Designing a minibinder against a Clostridium type II secretion protein E domain

The target is a bacterial type II secretion system protein E domain-containing protein from Clostridium.

Target sequence: MIGEIRDEETAKIAVRASITGHLVLSTLHTNGAMATISRLIDMGIPSYLVADSLVVVLAQRLVRKLCPYCKAEYKVMNEEFEHLGFKRGEKTYSAVGCNKCCETGYKGRTVIYELLEMDSNHRSIIVRNGISDELWKYCNENKSSSLKDSCKTLVLNGITSIEEFISATYSYNFK

Starting binder sequence: GGPEDRVAIIVFLNAEEYESEDAAGLRRRVERIRALAKAMVEVFQRQGIESSVDDFLAELAKLSPKMKADLDAANQ

Computed backbone of the complex, before any changes:
Amino acid sequence: MIGEIRDEETAKIAVRASITGHLVLSTLHTNGAMATISRLIDMGIPSYLVADSLVVVLAQRLVRKLCPYCKAEYKVMNEEFEHLGFKRGEKTYSAVGCNKCCETGYKGRTVIYELLEMDSNHRSIIVRNGISDELWKYCNENKSSSLKDSCKTLVLNGITSIEEFISATYSYNFK
Amino acid sequence: GGPEDRVAIIVFLNAEEYESEDAAGLRRRVERIRALAKAMVEVFQRQGIESSVDDFLAELAKLSPKMKADLDAANQ
């Protein structure tokens, strides 16, 4: 069952049902999997209850797909390599614009993902320190995928552009 | 993007039951994985993204070796 969590009372109901053995699925508007943990605690859920109940977070974000009719080859320059995680000379594609895409260079959207599976170390850190630099470091080192990695794969496969990568991951990283 | 562009699906379950290595634990994890895929496909429908539960289960298996192992074990 899917229902959006908008407040502390709804979040508490979900957590309490799960601790008594029920599987609970919910949604939350958030910038990523790790930010979701922060939001639950900020809503007033005690850290030990989050640790006892949260097992998976799958965050997603939409990016635009390059128009298959007009996209153009683009080879990555060195500056983009250092800042964006692309290697010099990697083949990617850029948006151009044509009558098939109403001159935007994009046609349709696709999804990028970030999956966080909680383990005993995540739970221990949350119980000890709540939201902390230690938690963020552990999550970054041990998540199954990140929004950046998911989007980079799409860029290298010609599905989306470096511009969409910057827009999707820049906003996420600096908020 | 708008708020619908940034959705997280959160799975709550009793952590002790979830982490059990017996057949019940496997069934609970597989139940969660399948429910997660259904929930995500419902989100995709609202976003206008074509997808199916089977396609998304394959995506989850790419994202998580653990989920792949659980799904494979349940199919044996």

All structures, and every verdict on how a mutation affects binding, come from computation rather than measurement.

Trial 1. E42A leaves predicted binding unchanged. In the binder's second helix, Glu42 only grazes target Ile2, and alanine makes no lasting contact, so there seems to be little to lose. The starting design remains the parent.

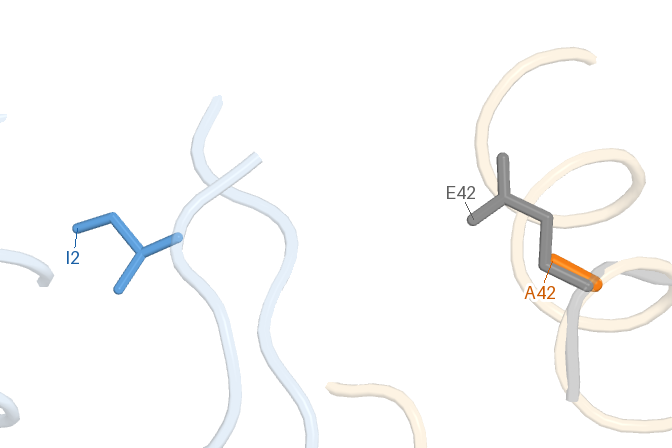
E42A near target Ile2, with the old side chain gray, the new one orange and target residues blue. Dashes in these pictures mark polar contacts in a single prediction; some don't hold up in repeat predictions, and the text doesn't count them.

Trial 2. A35S, also in helix 2, performs about as well as the parent in silico. Alanine and serine both rest against target Leu25, suggesting that this contact tolerates a small polar side chain.

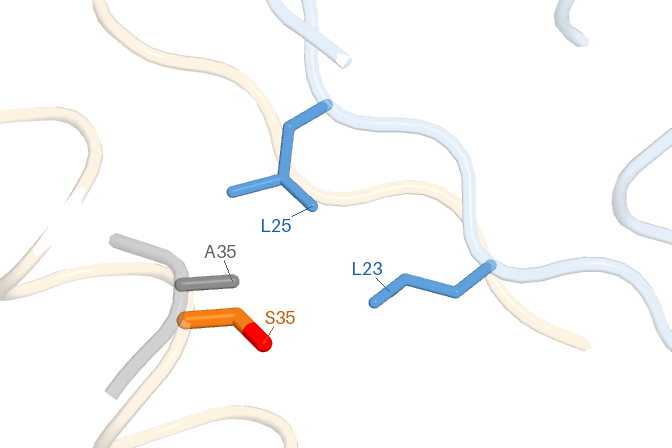
A35S beside target Leu23 and Leu25.

Trial 3. With E17K in helix 1, predicted binding is unchanged. Glutamate brushes target Gly21, while lysine finds no steady partner, which may explain why reversing the charge matters little. Binder Asn14 also loses its hydrogen bond to the backbone of target Ile19.

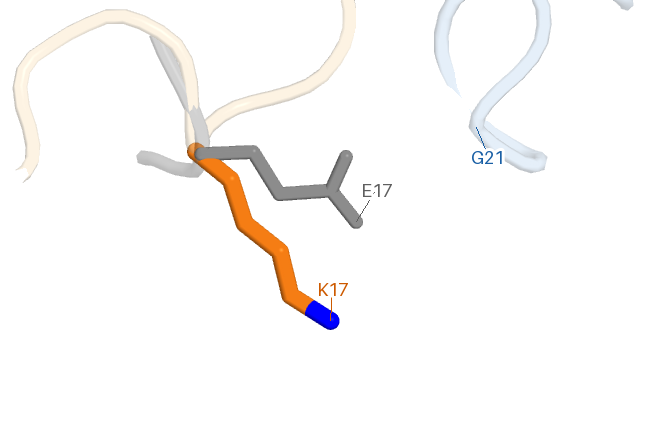
E17K near target Gly21.

Trial 4. A15L roughly matches the parent in silico. At this helix 1 position, leucine keeps alanine's contacts with target Asp52 and Arg123 but loses the backbone hydrogen bond to Asp52. Packing shifts along the binder's strand without an evident net cost.

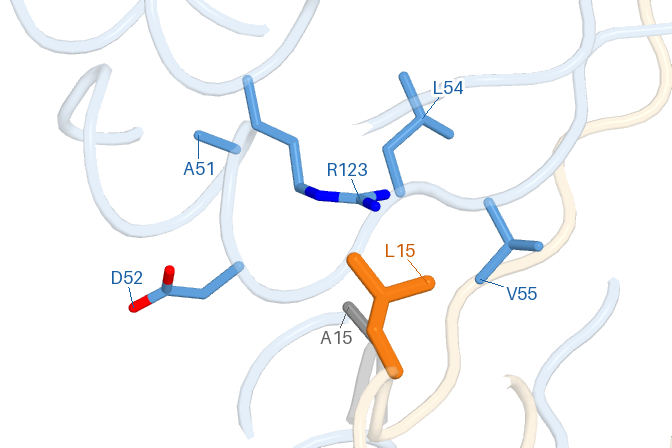
A15L among target Asp52, Val55 and Arg123.

Trial 5. Predicted binding holds steady with E19F in helix 1. The salt bridge to target Arg123 gives way to a ring lying against target Met118, Asp119 and Arg123. The added packing plausibly compensates for the lost charge pair.

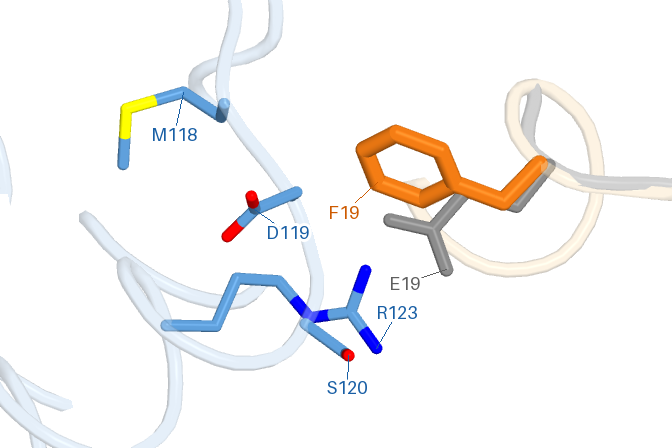
E19F with target Met118, Asp119 and Arg123.

Trial 6. A15V leaves predicted binding unchanged. Valine touches target Ser53 as well as Asp52 and Arg123, but like leucine it lacks the backbone bond to Asp52. Hydrogen bonds from binder Pro3 to target His29 and binder Gln47 to target Gln60 also disappear.

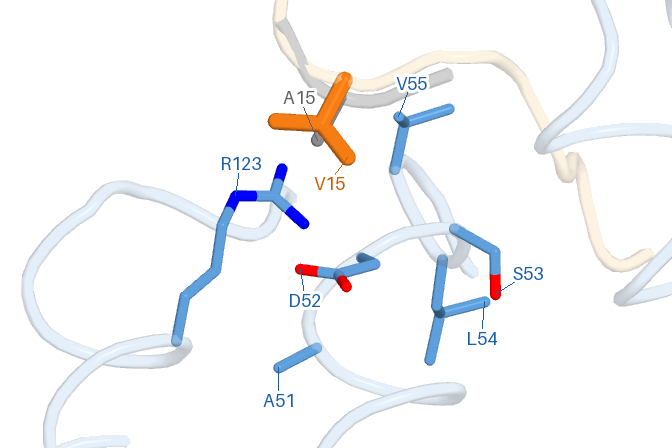
A15V beside target Asp52, Ser53 and Arg123.

Trial 7. A15P is level with the parent in silico. Proline stays against target Asp52 and Arg123 but has no amide hydrogen to donate, and the backbone bond to Asp52 is again absent. Together, the substitutions here suggest that this bond is dispensable.

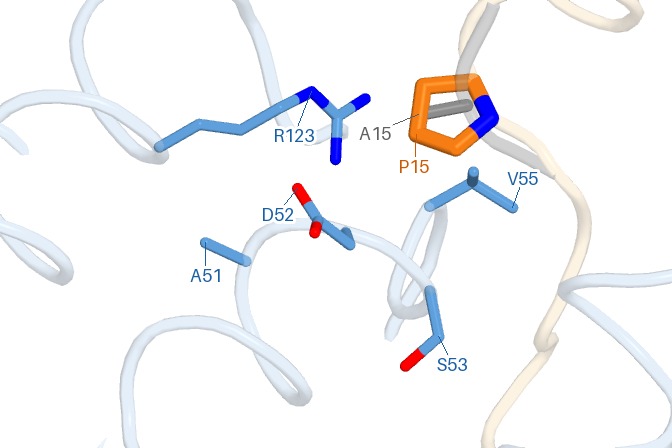
A15P beside target Asp52 and Arg123.

Trial 8. M67G, in helix 4, has no clear effect on predicted binding. Methionine covers target Val56, Leu115 and Glu117, whereas glycine scarcely reaches Glu117. New interactions may offset the loss: binder Arg32 forms a salt bridge with target Glu117, and binder Glu42 and Arg46 hydrogen-bond to the backbone of target Ile2.

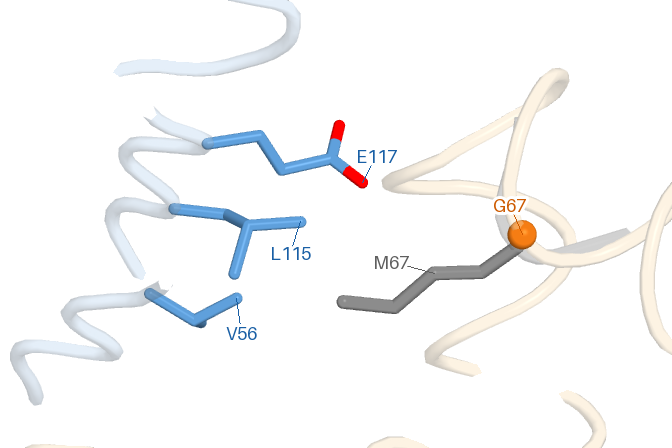
M67G with target Val56, Leu115 and Glu117.

Trial 9. After E4L, predicted binding is unchanged. Glu4, in the binder's opening loop, only skims target His29 and Gln60, and leucine settles against neither. A hydrophobic side chain probably offers little without a surface to bury against.

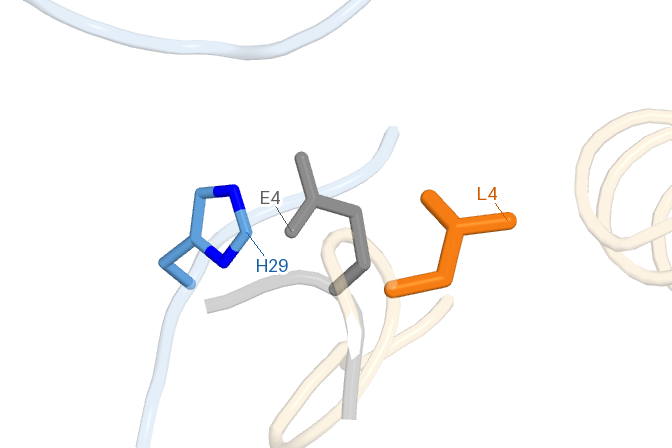
E4L near target His29.

Trial 10. N14P performs like the parent in silico. In the loop after the binder's strand, asparagine hydrogen-bonds to the backbone of target Ser18 and Ile19. Proline instead nestles against both and target Gly21, apparently an even exchange.

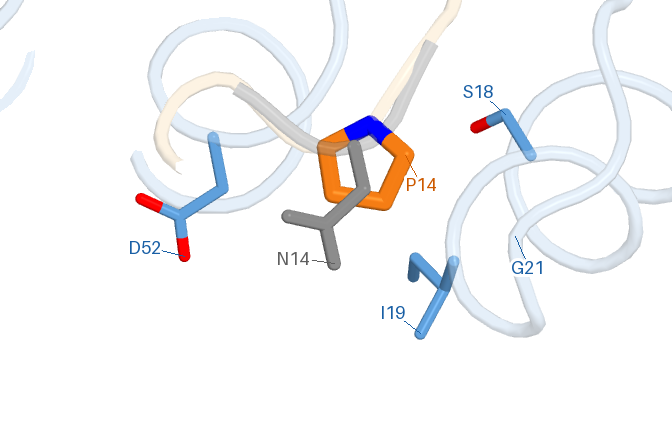
N14P with target Ser18, Ile19 and Gly21.

Trial 11. Q47M in helix 2 leaves predicted binding about where it was. Methionine retains the contact with target Leu62 but loses hydrogen bonds to target Gln60 and Arg109. Binder Phe56 also loses its packing with target Leu58 and Tyr113, while binder Met40 gains Tyr113, perhaps compensating.

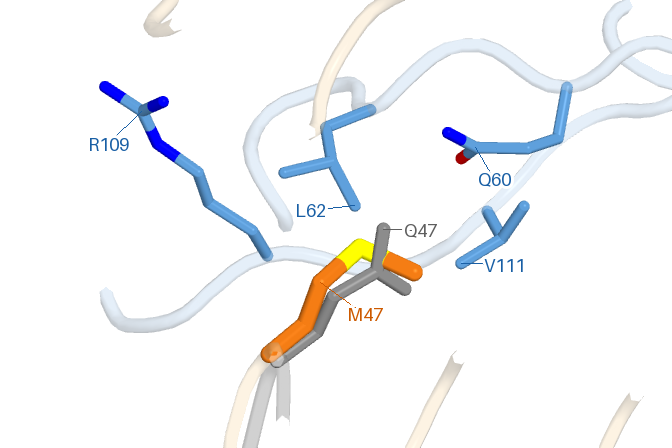
Q47M among target Gln60, Leu62 and Arg109.

Trial 12. S64H reduces predicted binding. Serine, in the loop between helices 3 and 4, hydrogen-bonds to target Glu117; histidine instead leans on target Leu115 and Glu117. Binder Met67 loses contact with Glu117, although binder Tyr18 gains a hydrogen bond to it. The site seems to suit a small hydroxyl better than a ring.

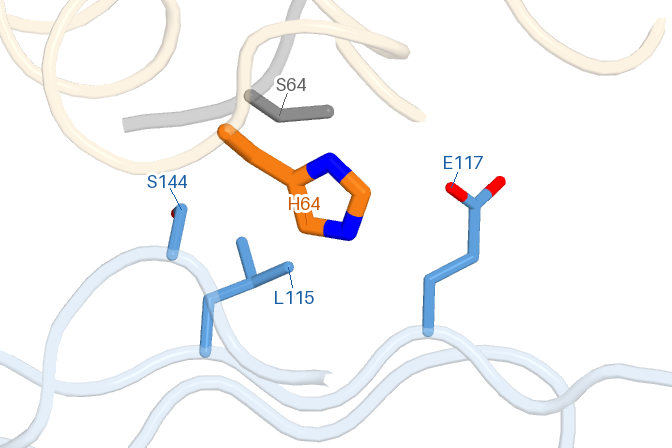
S64H with target Leu115, Glu117 and Ser144.

Trial 13. F56M in helix 3 improves predicted binding and becomes the parent. Phenylalanine lies against target Leu58 and Tyr113, while methionine only grazes Tyr113, so the benefit is probably indirect. Binder Met40 shifts from target Gln60 to Tyr113, and binder Glu42 engages target Met1 and the Ile2 backbone. Similar shifts accompany earlier neutral mutations, however, so they do not fully explain the gain.

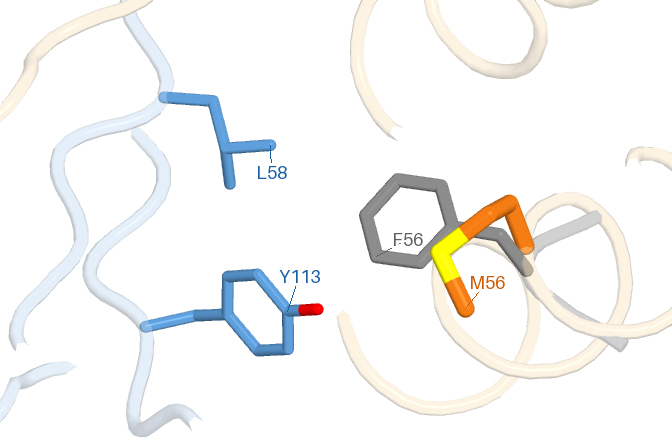
F56M beside target Leu58 and Tyr113.

Trial 14. L60K underperforms the new parent in silico by a wide margin. Leucine, in helix 3, has only a marginal contact with target Leu58, and lysine has no stable one. Binder Met40 and Glu59 lose target Tyr113, and binder Ala35 loses target Leu25. A charge here may disturb the hydrophobic packing that positions the binder's helices.

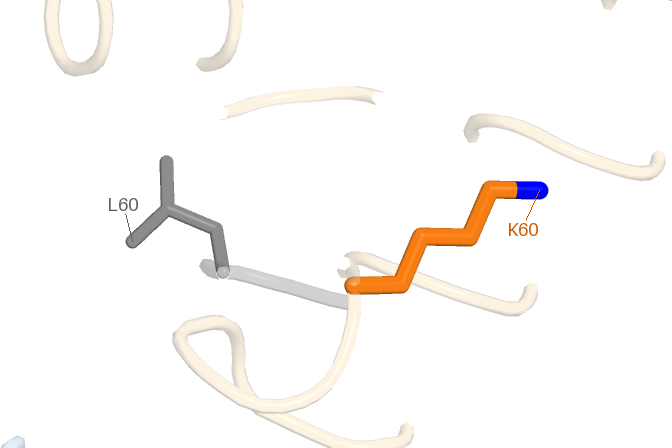
L60K with the old binder laid onto the new pose and no target residue close enough to draw.

Trial 15. F44Q outperforms the parent in silico and is carried forward with F56M. Phenylalanine in helix 2 contacts target Val111 and Tyr113. Glutamine keeps the Val111 contact and hydrogen-bonds to target Gln60 and Tyr113. Its amide likely satisfies polar groups that the ring could not.

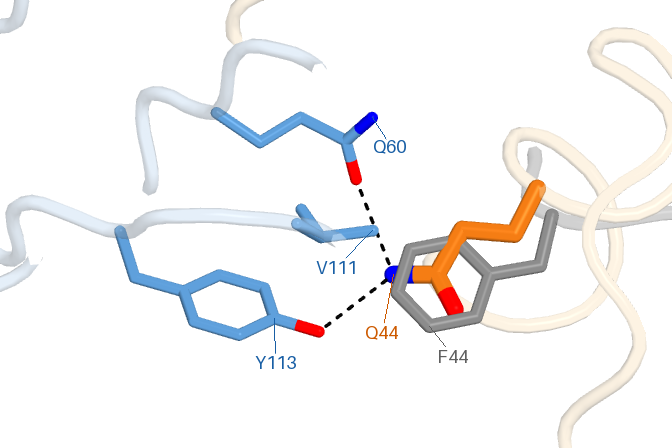
F44Q with target Gln60, Val111 and Tyr113.

Trial 16. Predicted binding is reduced by I9F in the binder's strand. Phenylalanine preserves the backbone bond and packing with target Leu58 and also reaches target Thr27 and Gln60. However, binder Leu13 loses target Leu23, and binder Glu42 loses target Met1 and Ile2. The larger ring may push neighbouring parts of the interface apart.

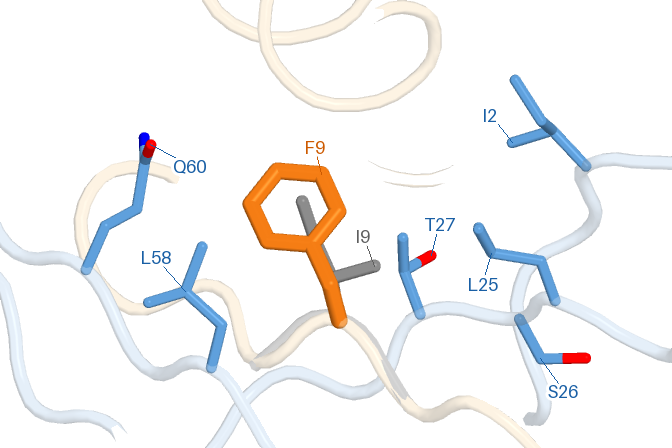
I9F among target Thr27, Leu58 and Gln60.

Trial 17. I10Y, at the next strand position, underperforms in silico. Tyrosine keeps the backbone bond to target Ser26 and contacts with Leu28 and Thr36, and extends to target Ile5, Leu40 and Leu54. Binder Phe12 meanwhile loses target Ile5 and Ala14. The two rings may compete for one pocket, so added contacts need not help.

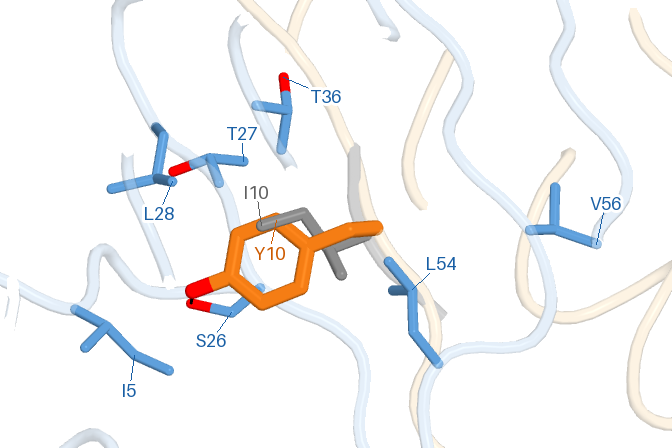
I10Y among target Ile5, Leu28, Thr36 and Leu54.

Trial 18. With R32A in helix 2, predicted binding is improved, and the mutation is kept. Arginine rests on target Leu23, which alanine hardly reaches. Binder Glu31 now meets Leu23, binder Ala35 meets target Leu25, and binder Arg28 bonds to the backbone of target Gly21. Removing the long side chain may let the helix seat better, although some packing is lost elsewhere.

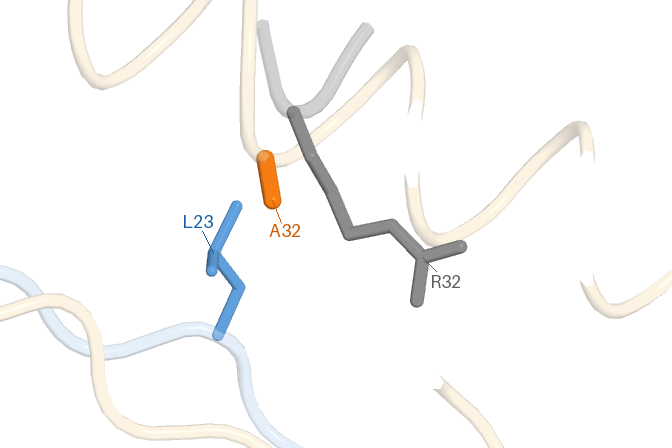
R32A beside target Leu23.

The best design carries F56M+F44Q+R32A. It far outperforms the start in silico, and its interface is predicted with confidence.

Final binder sequence: GGPEDRVAIIVFLNAEEYESEDAAGLRRRVEAIRALAKAMVEVQQRQGIESSVDDMLAELAKLSPKMKADLDAANQ

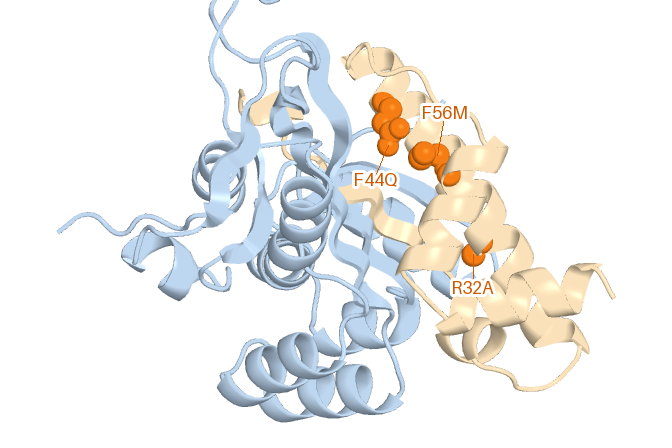
The final complex, with the target pale blue, the binder pale orange and the side chains changed by F56M+F44Q+R32A as orange spheres.

The predictions favor a binder built around a strand, Val7 to Phe12, whose backbone pairs with target Val24, Ser26 and Leu28 on one side and Val55, Val56, Leu58 and Gln60 on the other. Binder Phe12 fills a largely hydrophobic pocket that includes target Ile5, Val15, Leu40 and Leu54. At binder positions 9 and 10, isoleucine is preferred to the aromatic residues tried.

Around the strand, the models favor glutamine at binder position 44 to bond with target Gln60 and Tyr113, serine at 64 for target Glu117, flexible methionine at 56 and small alanine at 32. Binder positions 4, 14, 15, 17, 19, 35, 42, 47 and 67 tolerate the substitutions tried on the starting design, without predicted gain. The changes to avoid are aromatic bulk at 9 and 10, histidine at 64 and, above all, lysine at 60, where leucine appears to support the interface while making little contact with the target itself.